Client: My target is a type II peptidyl carrier protein (PCP) from actinomycetes. What chemical problem does its surface pose for a nanobody?

Consultant: The site mixes exposed hydrophobic side chains on helices with polar groups and loop backbone. A binder has to cover the greasy parts while compensating any polar groups it strips of water.

Client: The target is: MSTVSDTAAGSSLEEKVTRIWTGVLGTSGEEGATFIELGGQSVSAVRIATRIQEELDIWVDIGVLFDDPDLPTFIAAVVRTADAAGGEGSGTQ

The starting nanobody is: EVQLVESGGGLVQPGRSLTLSCAASGFTVSSYVMGWYRQAPGKQRELVAAIFREFIGYADSVKGRFTISRDNAKNSIYLQMNSLRPEDTALYYCAAFDFGPYRNYVYWGQGTQVTVSS

Predicted complex (target, then binder):
């Protein structure tokens, strides 16, 4: 059993991003499905990026979604953005 | 200064068409995600169409009826609304989205009213 992924009160960033992605696109689809393959378009890209910003305080570059990532690739981009913006203090500090 | 000025709203009968325009200044529309939102009385504002580079998208409620376009020479975007229904009645806003790790602005116009009533 996975531990909730494992932490409901502190759900991992990956789980939160997955929830937003799935919520906007209606499904995470089969393994490896990409943003466009799941029906992603400009409206869904704005919705995902906005929810990431509002719920997680992470300012991901929306262009990442237009590069047609699969979910793991998008999660990695969000995590990288979070690390650059928040984990090192003000920027690279 | 960034400005977005919508125009083209009005009162129309169901089944008719209307074209909204949004003229931008202070930035280049091709460099931003541009979108149209609408807000009906008592409802939350909803994104109905967006355009970025070659990518266009629509909310399900307007697919097949609304078309967003961009004219870079006029620094403007448009929303062609066909087959209008009473439920399309709303204040329509143009928006520009400045996402990224260092900026988080959404720029809004003042809105243009569309009323669909027989």
């Amino acid at each position: 059993m996975s531990t909730v992924s494992d932490t409901a009160a502190g759900s991992s960033l990956e789980e939160k991003v997955t929830r937003i992605w799935t919520g906007v696109l209606g499904t995470s689809g089969e393994e490896g499905a990409t943003f466009i393959e799941l029906g992603g378009q400009s409206v869904s890209a704005v919705r995902i990026a906005t929810r990431i910003q509002e719920e997680l305080d992470i300012w991901v570059d929306i262009g990442v979604l237009f590069d047609d990532p699969d979910l793991p690739t998008f999660i990695a981009a969000v995590v990288r953005t979070a690390d650059a913006a928040g984990g090192e203090g003000s920027g690279t500090q | 200064e960034v400005q977005l000025v919508e125009s083209g709203g009005g009162l129309v009968q169901p089944g008719r068409s209307l074209t909204l325009s949004c003229a931008a200044s202070g930035f280049t529309v091709s460099s931003y995600v541009m979108g149209w939102y609408r807000q009906a009385p008592g409802k939350q504002r909803e994104l109905v169409a967006a355009i970025f580079r070659e990518f266009i998208g629509y909310a399900d409620s307007v697919k097949g009826r609304f078309t967003i376009s961009r004219d870079n020479a006029k620094n403007s975007i448009y929303l062609q609304m066909n087959s209008l229904r009473p439920e399309d009645t709303a204040l329509y806003y143009c928006a520009a989205f400045d996402f990224g790790p260092y900026r988080n602005y959404v720029y809004w116009g003042q809105g243009t009213q569309v009323t669909v009533s027989s």

Consultant: All structures and binding effects here are computed, not measured. Numbering is sequential along each chain, with no antibody scheme. Each variant is compared with the template, the best design so far.

Client: What comes of changing the binder's asparagine 104 to histidine, in CDR3?

Consultant: It is predicted to strengthen binding greatly, and joins the template. Asn104 meets only the target's Trp59, whereas His104 also reaches Ala49 and Gln53 and hydrogen-bonds to the Val60 backbone. The ring seems to seat the whole loop: binder Phe99 gains contact with target Thr50 and a backbone hydrogen bond with Ile62, while binder Pro101 meets target Asp61.

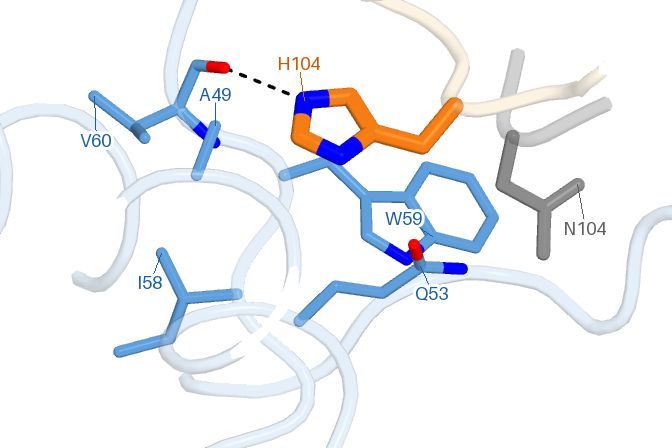
Asparagine 104 (gray) to histidine (orange), with target Ala49, Gln53, Ile58, Trp59 and Val60 in blue. In every panel, a dashed line is a polar contact in that particular model; the text counts only contacts that most of the models share.

Client: And tyrosine 32 to leucine, in CDR1?

Consultant: That is predicted to be neutral, so Tyr32 stays. Neither side chain makes lasting contact with the target.

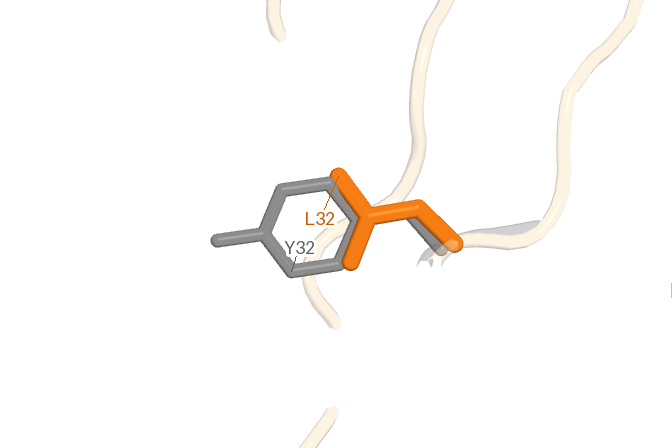
Tyrosine 32 to leucine, with no target residue close enough to draw.

Client: What about phenylalanine 55 to methionine in CDR2, with tyrosine 102 to serine in CDR3?

Consultant: The pair is predicted to be strongly deleterious. Met55 keeps the target's Phe66 and adds Ile36, Gln41 and Ser42, while position 102 only grazes target Trp59 either way. Binder Phe99 loses target Thr50, but the contacts hardly explain so large a drop, and neither replacement can be blamed alone.

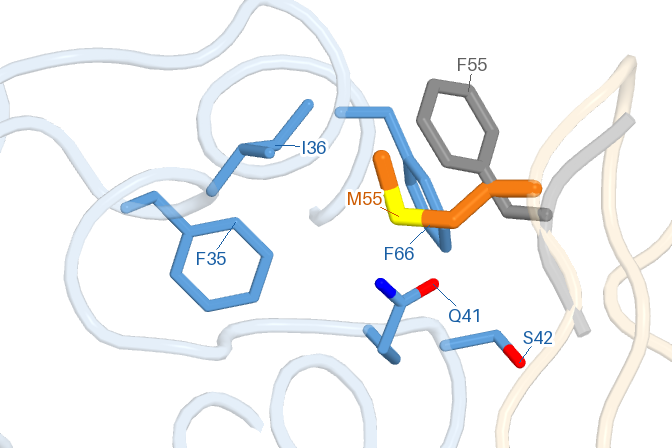
Phenylalanine 55 to methionine, beside target Ile36, Gln41, Ser42 and Phe66.

Client: Glycine 100 to serine, in CDR3?

Consultant: Binding is predicted to weaken sharply. Gly100 skims target residues 59 to 61, but serine finds no stable partner. Binder Val33 and Phe99 lose target Phe66 and Thr50 respectively, and backbone bonding to target Ser42 shifts from binder Ala50 to Phe55 and Ile56. Glycine may permit a loop shape that serine disturbs.

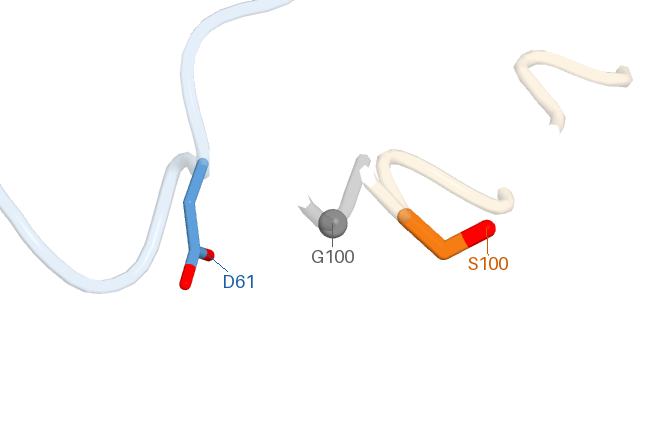
Glycine 100 to serine, near target Asp61.

Client: How about tyrosine 102 to arginine with histidine 104 to asparagine?

Consultant: Together they are predicted to be highly deleterious. Arg102 merely brushes the target's Trp59 and Glu88. Asn104 retains only Trp59, and the loop contacts that came with histidine vanish. Given the first variant, that reversal is probably explanation enough.

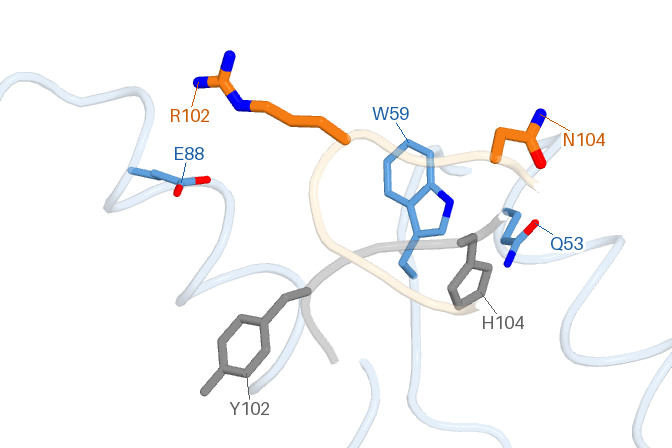
Histidine 104 to asparagine and tyrosine 102 to arginine, with the old binder overlaid on the new pose, near target Gln53, Trp59 and Glu88.

Client: Alanine 59 to lysine, in CDR2?

Consultant: It is predicted to be neutral and is not kept. Ala59 lightly touches the target's Val43 and Arg47, whereas Lys59 lies against the target's Trp59. The nanobody docks differently, so this is not simply an added contact.

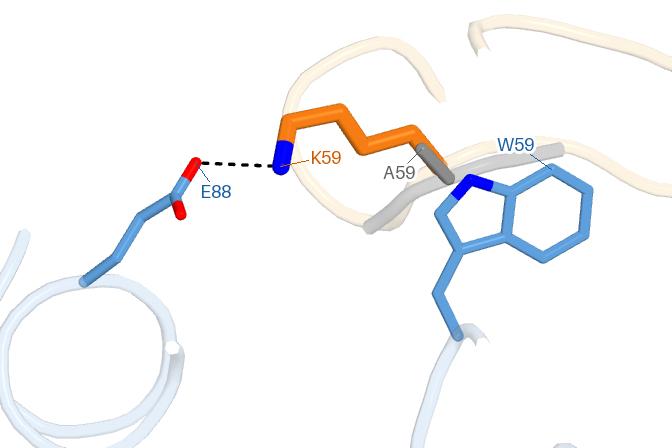
Alanine 59 to lysine, with the old binder overlaid on the new pose, near target Trp59 and Glu88.

Client: What of glycine 57 to aspartate, in CDR2, plus glycine 100 to leucine?

Consultant: This variant is predicted to weaken binding severely, and yields no reliable docking. In the template, the Gly57 backbone hydrogen-bonds to target Ser42. Both glycines lie near the target, so either new side chain might interfere.

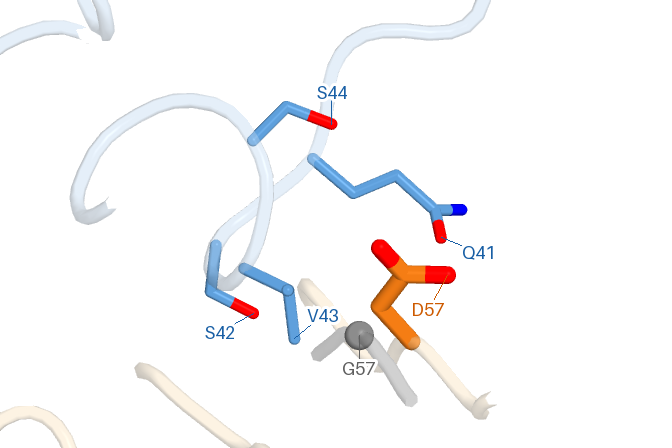
Glycine 57 to aspartate, with target Gln41, Ser42, Val43 and Ser44.

Client: Phenylalanine 55 to asparagine?

Consultant: On this template it is predicted to be deleterious. Asn55 still touches the target's Phe66 and gains a backbone hydrogen bond to Ser42, while binder Ala50 and Gly57 lose theirs. Whether that exchange causes the decline is unclear.

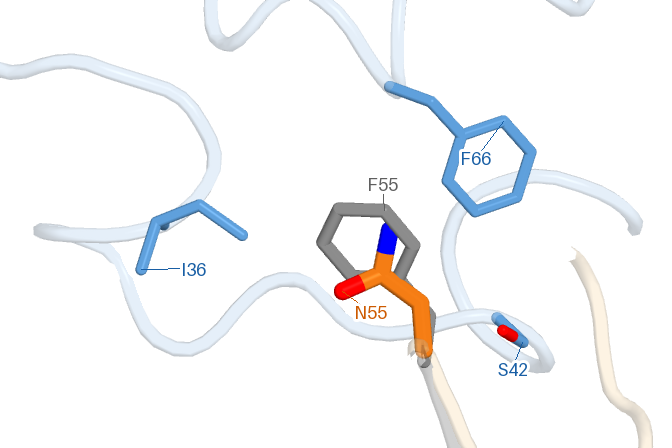
Phenylalanine 55 to asparagine, beside target Ile36, Ser42 and Phe66.

Client: And phenylalanine 97 to methionine, in CDR3?

Consultant: The replacement is predicted to be beneficial, and the template now carries Met97 and His104. Both old and new side chains rest on target Val46. Flexible methionine may fit that branched hydrophobic residue more comfortably, but the contacts do not explain the gain: binder Phe99 even loses target Thr50, and His104 loses target Gln53.

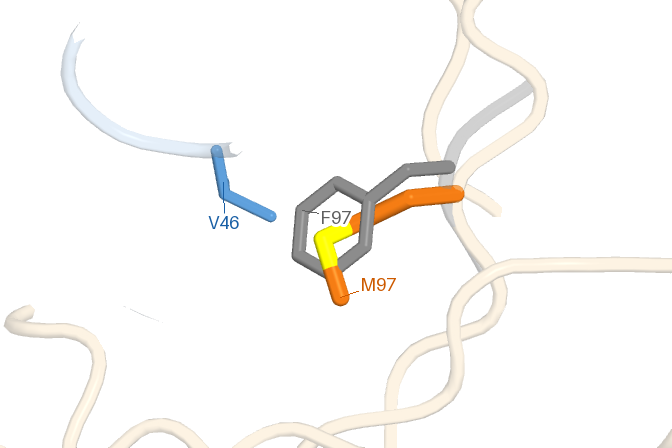
Phenylalanine 97 to methionine, next to target Val46.

Client: What about phenylalanine 55 to tyrosine with tyrosine 58 to leucine, both in CDR2?

Consultant: They are predicted to weaken binding. Tyr55 keeps the target's Ile36 and Phe66, and Leu58 keeps a backbone bond to target Gln41. Backbone bonding to target Ser42 moves from binder Ala50 and Gly57 to Tyr55. The two replacements' effects cannot be separated.

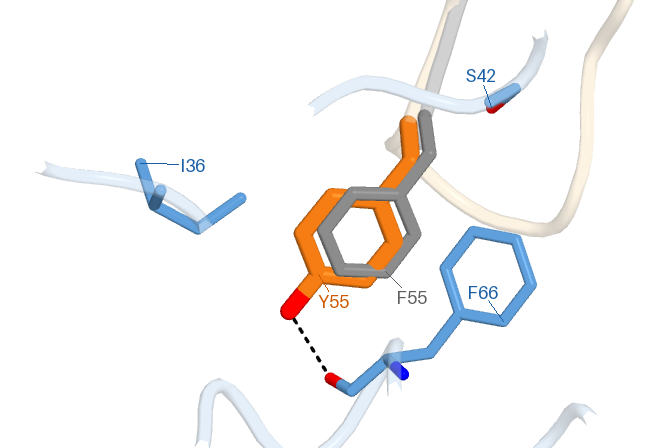
Phenylalanine 55 to tyrosine, with target Ile36, Ser42 and Phe66.

Client: Glycine 57 to proline?

Consultant: That is predicted to be severely deleterious, with no trustworthy bound arrangement. Proline adds bulk, restricts the backbone and lacks an amide hydrogen, any of which could spoil glycine's close approach to target Ser42.

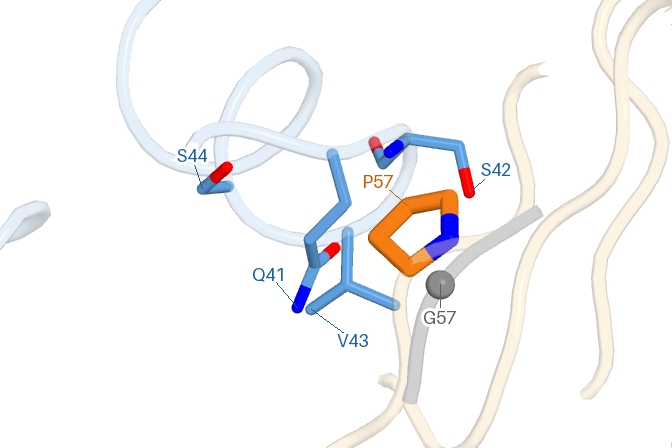
Glycine 57 to proline, overlaid on the template's pose, near target Gln41 through Ser44.

Client: Glycine 57 to leucine, along with proline 101 to aspartate in CDR3?

Consultant: Binding is predicted to weaken greatly, and the docking is uncertain. Leucine may crowd target Ser42, and aspartate would put a negative charge where proline rests on target Asp61. Neither idea is tested alone here.

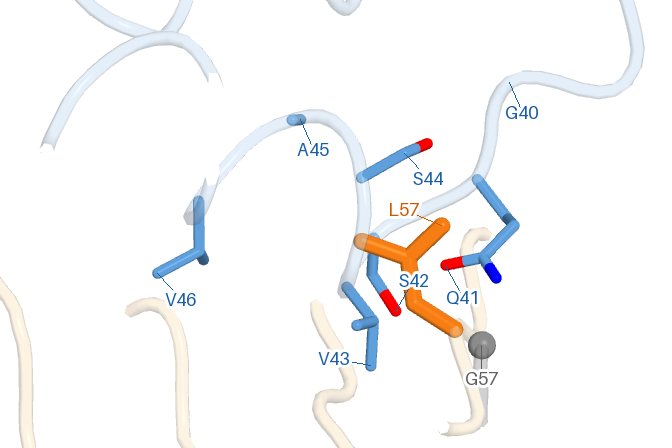
Glycine 57 to leucine, overlaid on the template's pose, near target Gly40 through Val46.

Client: What does phenylalanine 55 to asparagine do now that Met97 is present?

Consultant: Here it is predicted to be neutral, and Phe55 stays. Asn55 gives up the target's Ile36, keeps Phe66, touches Gln41 and Ser42, and hydrogen-bonds to the Ser42 backbone. Polar contact may offset lost hydrophobic contact. The same replacement can fare differently on different templates.

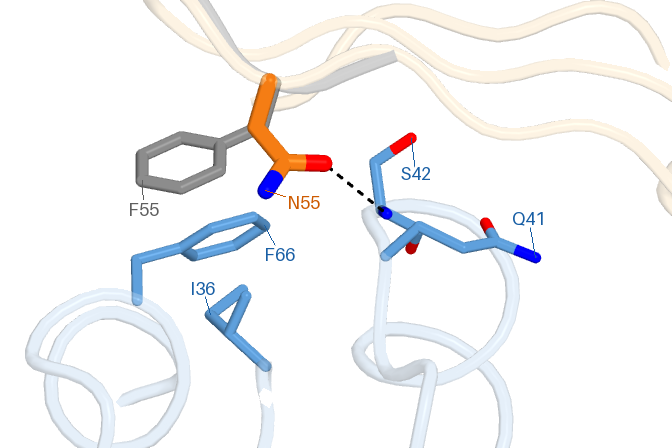
Phenylalanine 55 to asparagine, among target Ile36, Gln41, Ser42 and Phe66.

Client: And phenylalanine 55 to methionine with isoleucine 56 to proline, in CDR2?

Consultant: This pair is predicted to strengthen binding, and both enter the template. Met55 keeps the target's Ile36 and Phe66, adding Gln41 and a backbone bond to Ser42, while binder Ala50 and Gly57 lose their Ser42 bonds. Pro56, like isoleucine, hardly meets the target. Binder Arg53 now leans on target Phe66 and forms a salt bridge with Asp67. Proline may reshape the loop, but the credit belongs to the pair.

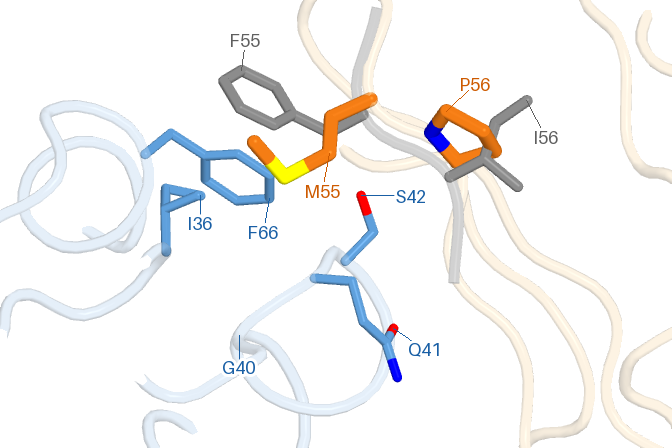
Phenylalanine 55 to methionine and isoleucine 56 to proline, with target Ile36, Gly40, Gln41, Ser42 and Phe66.

Client: Phenylalanine 99 to tyrosine, in CDR3?

Consultant: The effect is predicted to be neutral, so Phe99 remains. Tyrosine preserves the contacts with target Ala49 and Ile62, and adds packing and a hydrogen bond with Thr50. That bond may only repay the cost of taking the hydroxyl out of water.

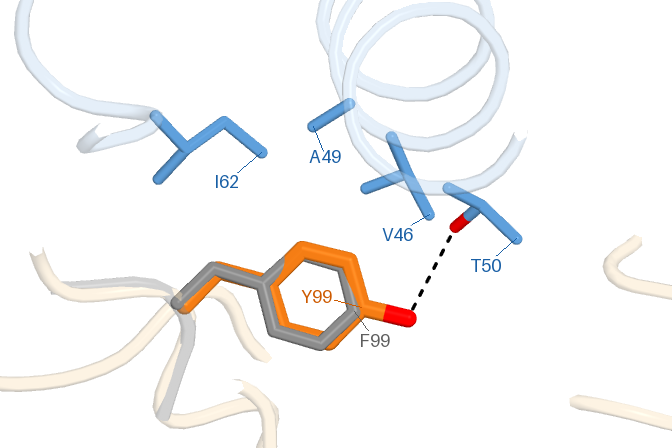
Phenylalanine 99 to tyrosine, amid target Val46, Ala49, Thr50 and Ile62.

Client: Tyrosine 58 to phenylalanine?

Consultant: It is predicted to leave binding unchanged, and the template stands. The bond to target Gln41 comes from the binder's backbone and survives, so the hydroxyl appears dispensable.

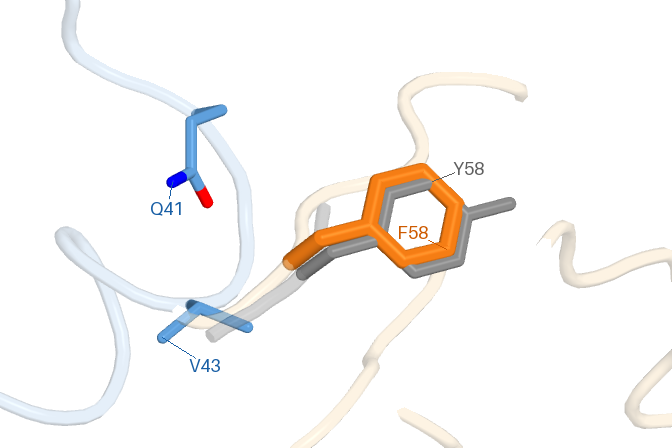
Tyrosine 58 to phenylalanine, near target Gln41 and Val43.

Client: How about arginine 53 to glutamate, in CDR2, with phenylalanine 99 to leucine?

Consultant: The combination is predicted to be deleterious. Glu53 loses the salt bridge to target Asp67, whose charge it shares, and most contact with Phe66. Leu99 keeps target Ile62 but trades Ala49 for Val46. Either could be responsible, despite new contacts from binder Ala50 and His104 to target Val43 and Gln53, respectively.

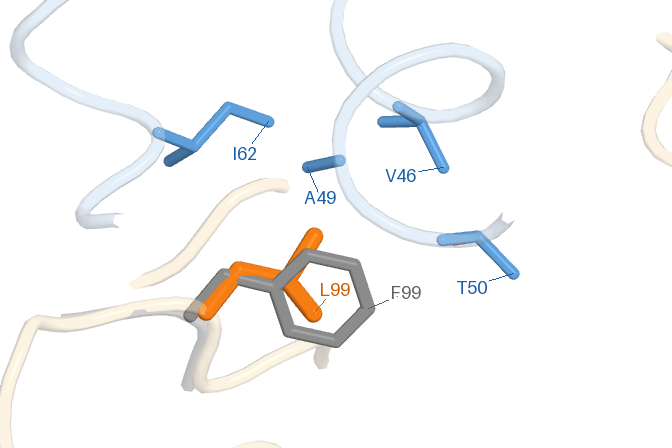
Phenylalanine 99 to leucine, amid target Val46, Ala49, Thr50 and Ile62.

Client: Glycine 57 to isoleucine with phenylalanine 99 to tyrosine?

Consultant: They are predicted to weaken binding drastically, leaving no dependable model of the complex. Tyr99 alone is neutral, which points to Ile57, placed where glycine skims the target's Gln41, Ser42 and Val43.

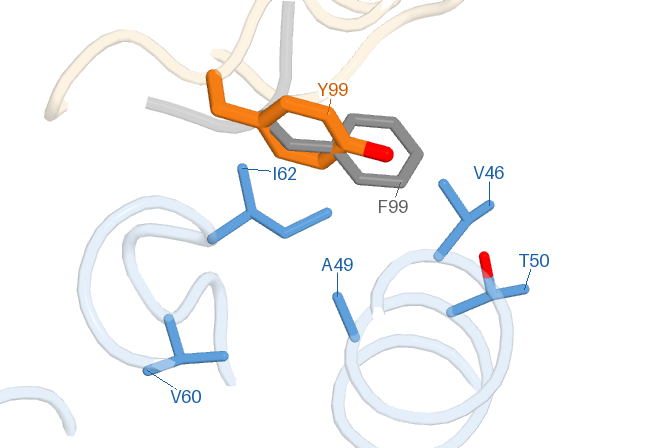
Phenylalanine 99 to tyrosine, overlaid on the template's pose, with target Val46, Ala49, Thr50, Val60 and Ile62.

Client: And glycine 57 to alanine?

Consultant: Even this is predicted to be strongly deleterious, again without a convincing pose. Gly57 no longer bonds to target Ser42 in this template, so the likely need is for glycine's small size or backbone freedom.

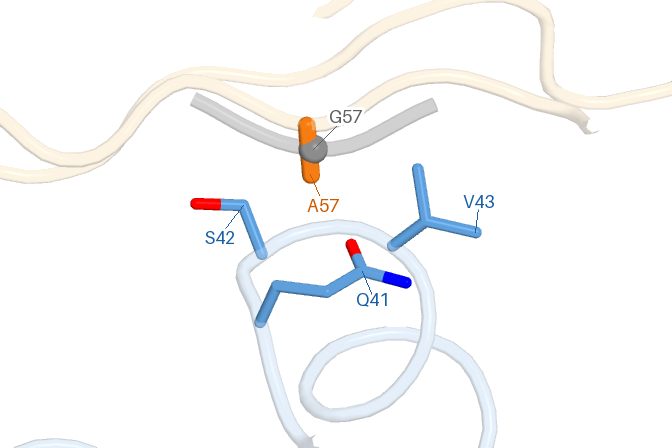
Glycine 57 to alanine, beside target Gln41, Ser42 and Val43.

Client: Which design comes out best overall?

Consultant: The one carrying Met55, Pro56, Met97 and His104. It is predicted to bind far more strongly than the start, with a confidently modelled interface: EVQLVESGGGLVQPGRSLTLSCAASGFTVSSYVMGWYRQAPGKQRELVAAIFREMPGYADSVKGRFTISRDNAKNSIYLQMNSLRPEDTALYYCAAMDFGPYRHYVYWGQGTQVTVSS

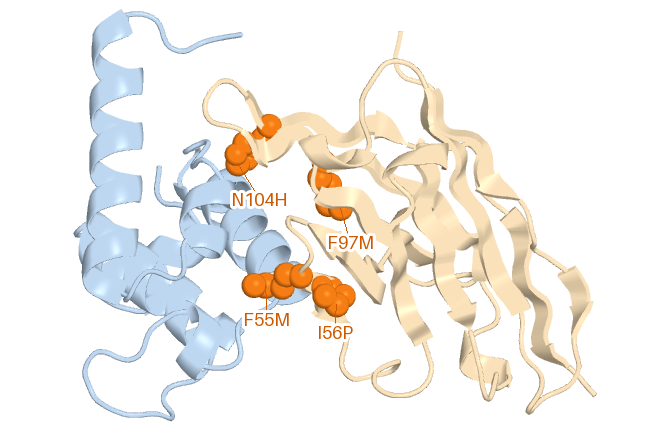
The final complex, with the target pale blue, the binder pale orange and side chains that differ from the start as orange spheres.

Client: So what does this target want from a binder?

Consultant: The predictions favor hydrophobic cover edged with backbone hydrogen bonds. Binder Val33 and Phe99 cover target Ile62, framework Leu47 and CDR3 Met97 cover target Val46, and binder Phe52 meets target Phe66. In CDR3, they prefer methionine to phenylalanine at 97, accept phenylalanine or tyrosine at 99, and strongly favor histidine over asparagine at 104, against target Trp59 and the Val60 backbone.

In CDR2, they favor Met55 paired with Pro56, a positive Arg53 facing target Asp67, and backbone bonds to target Gln41 and Ser42, with either tyrosine or phenylalanine at 58. They give no reward for extra contacts as such. Above all, they argue against replacing Gly57 or Gly100, since every variant with a side chain at either position is predicted to bind far more weakly.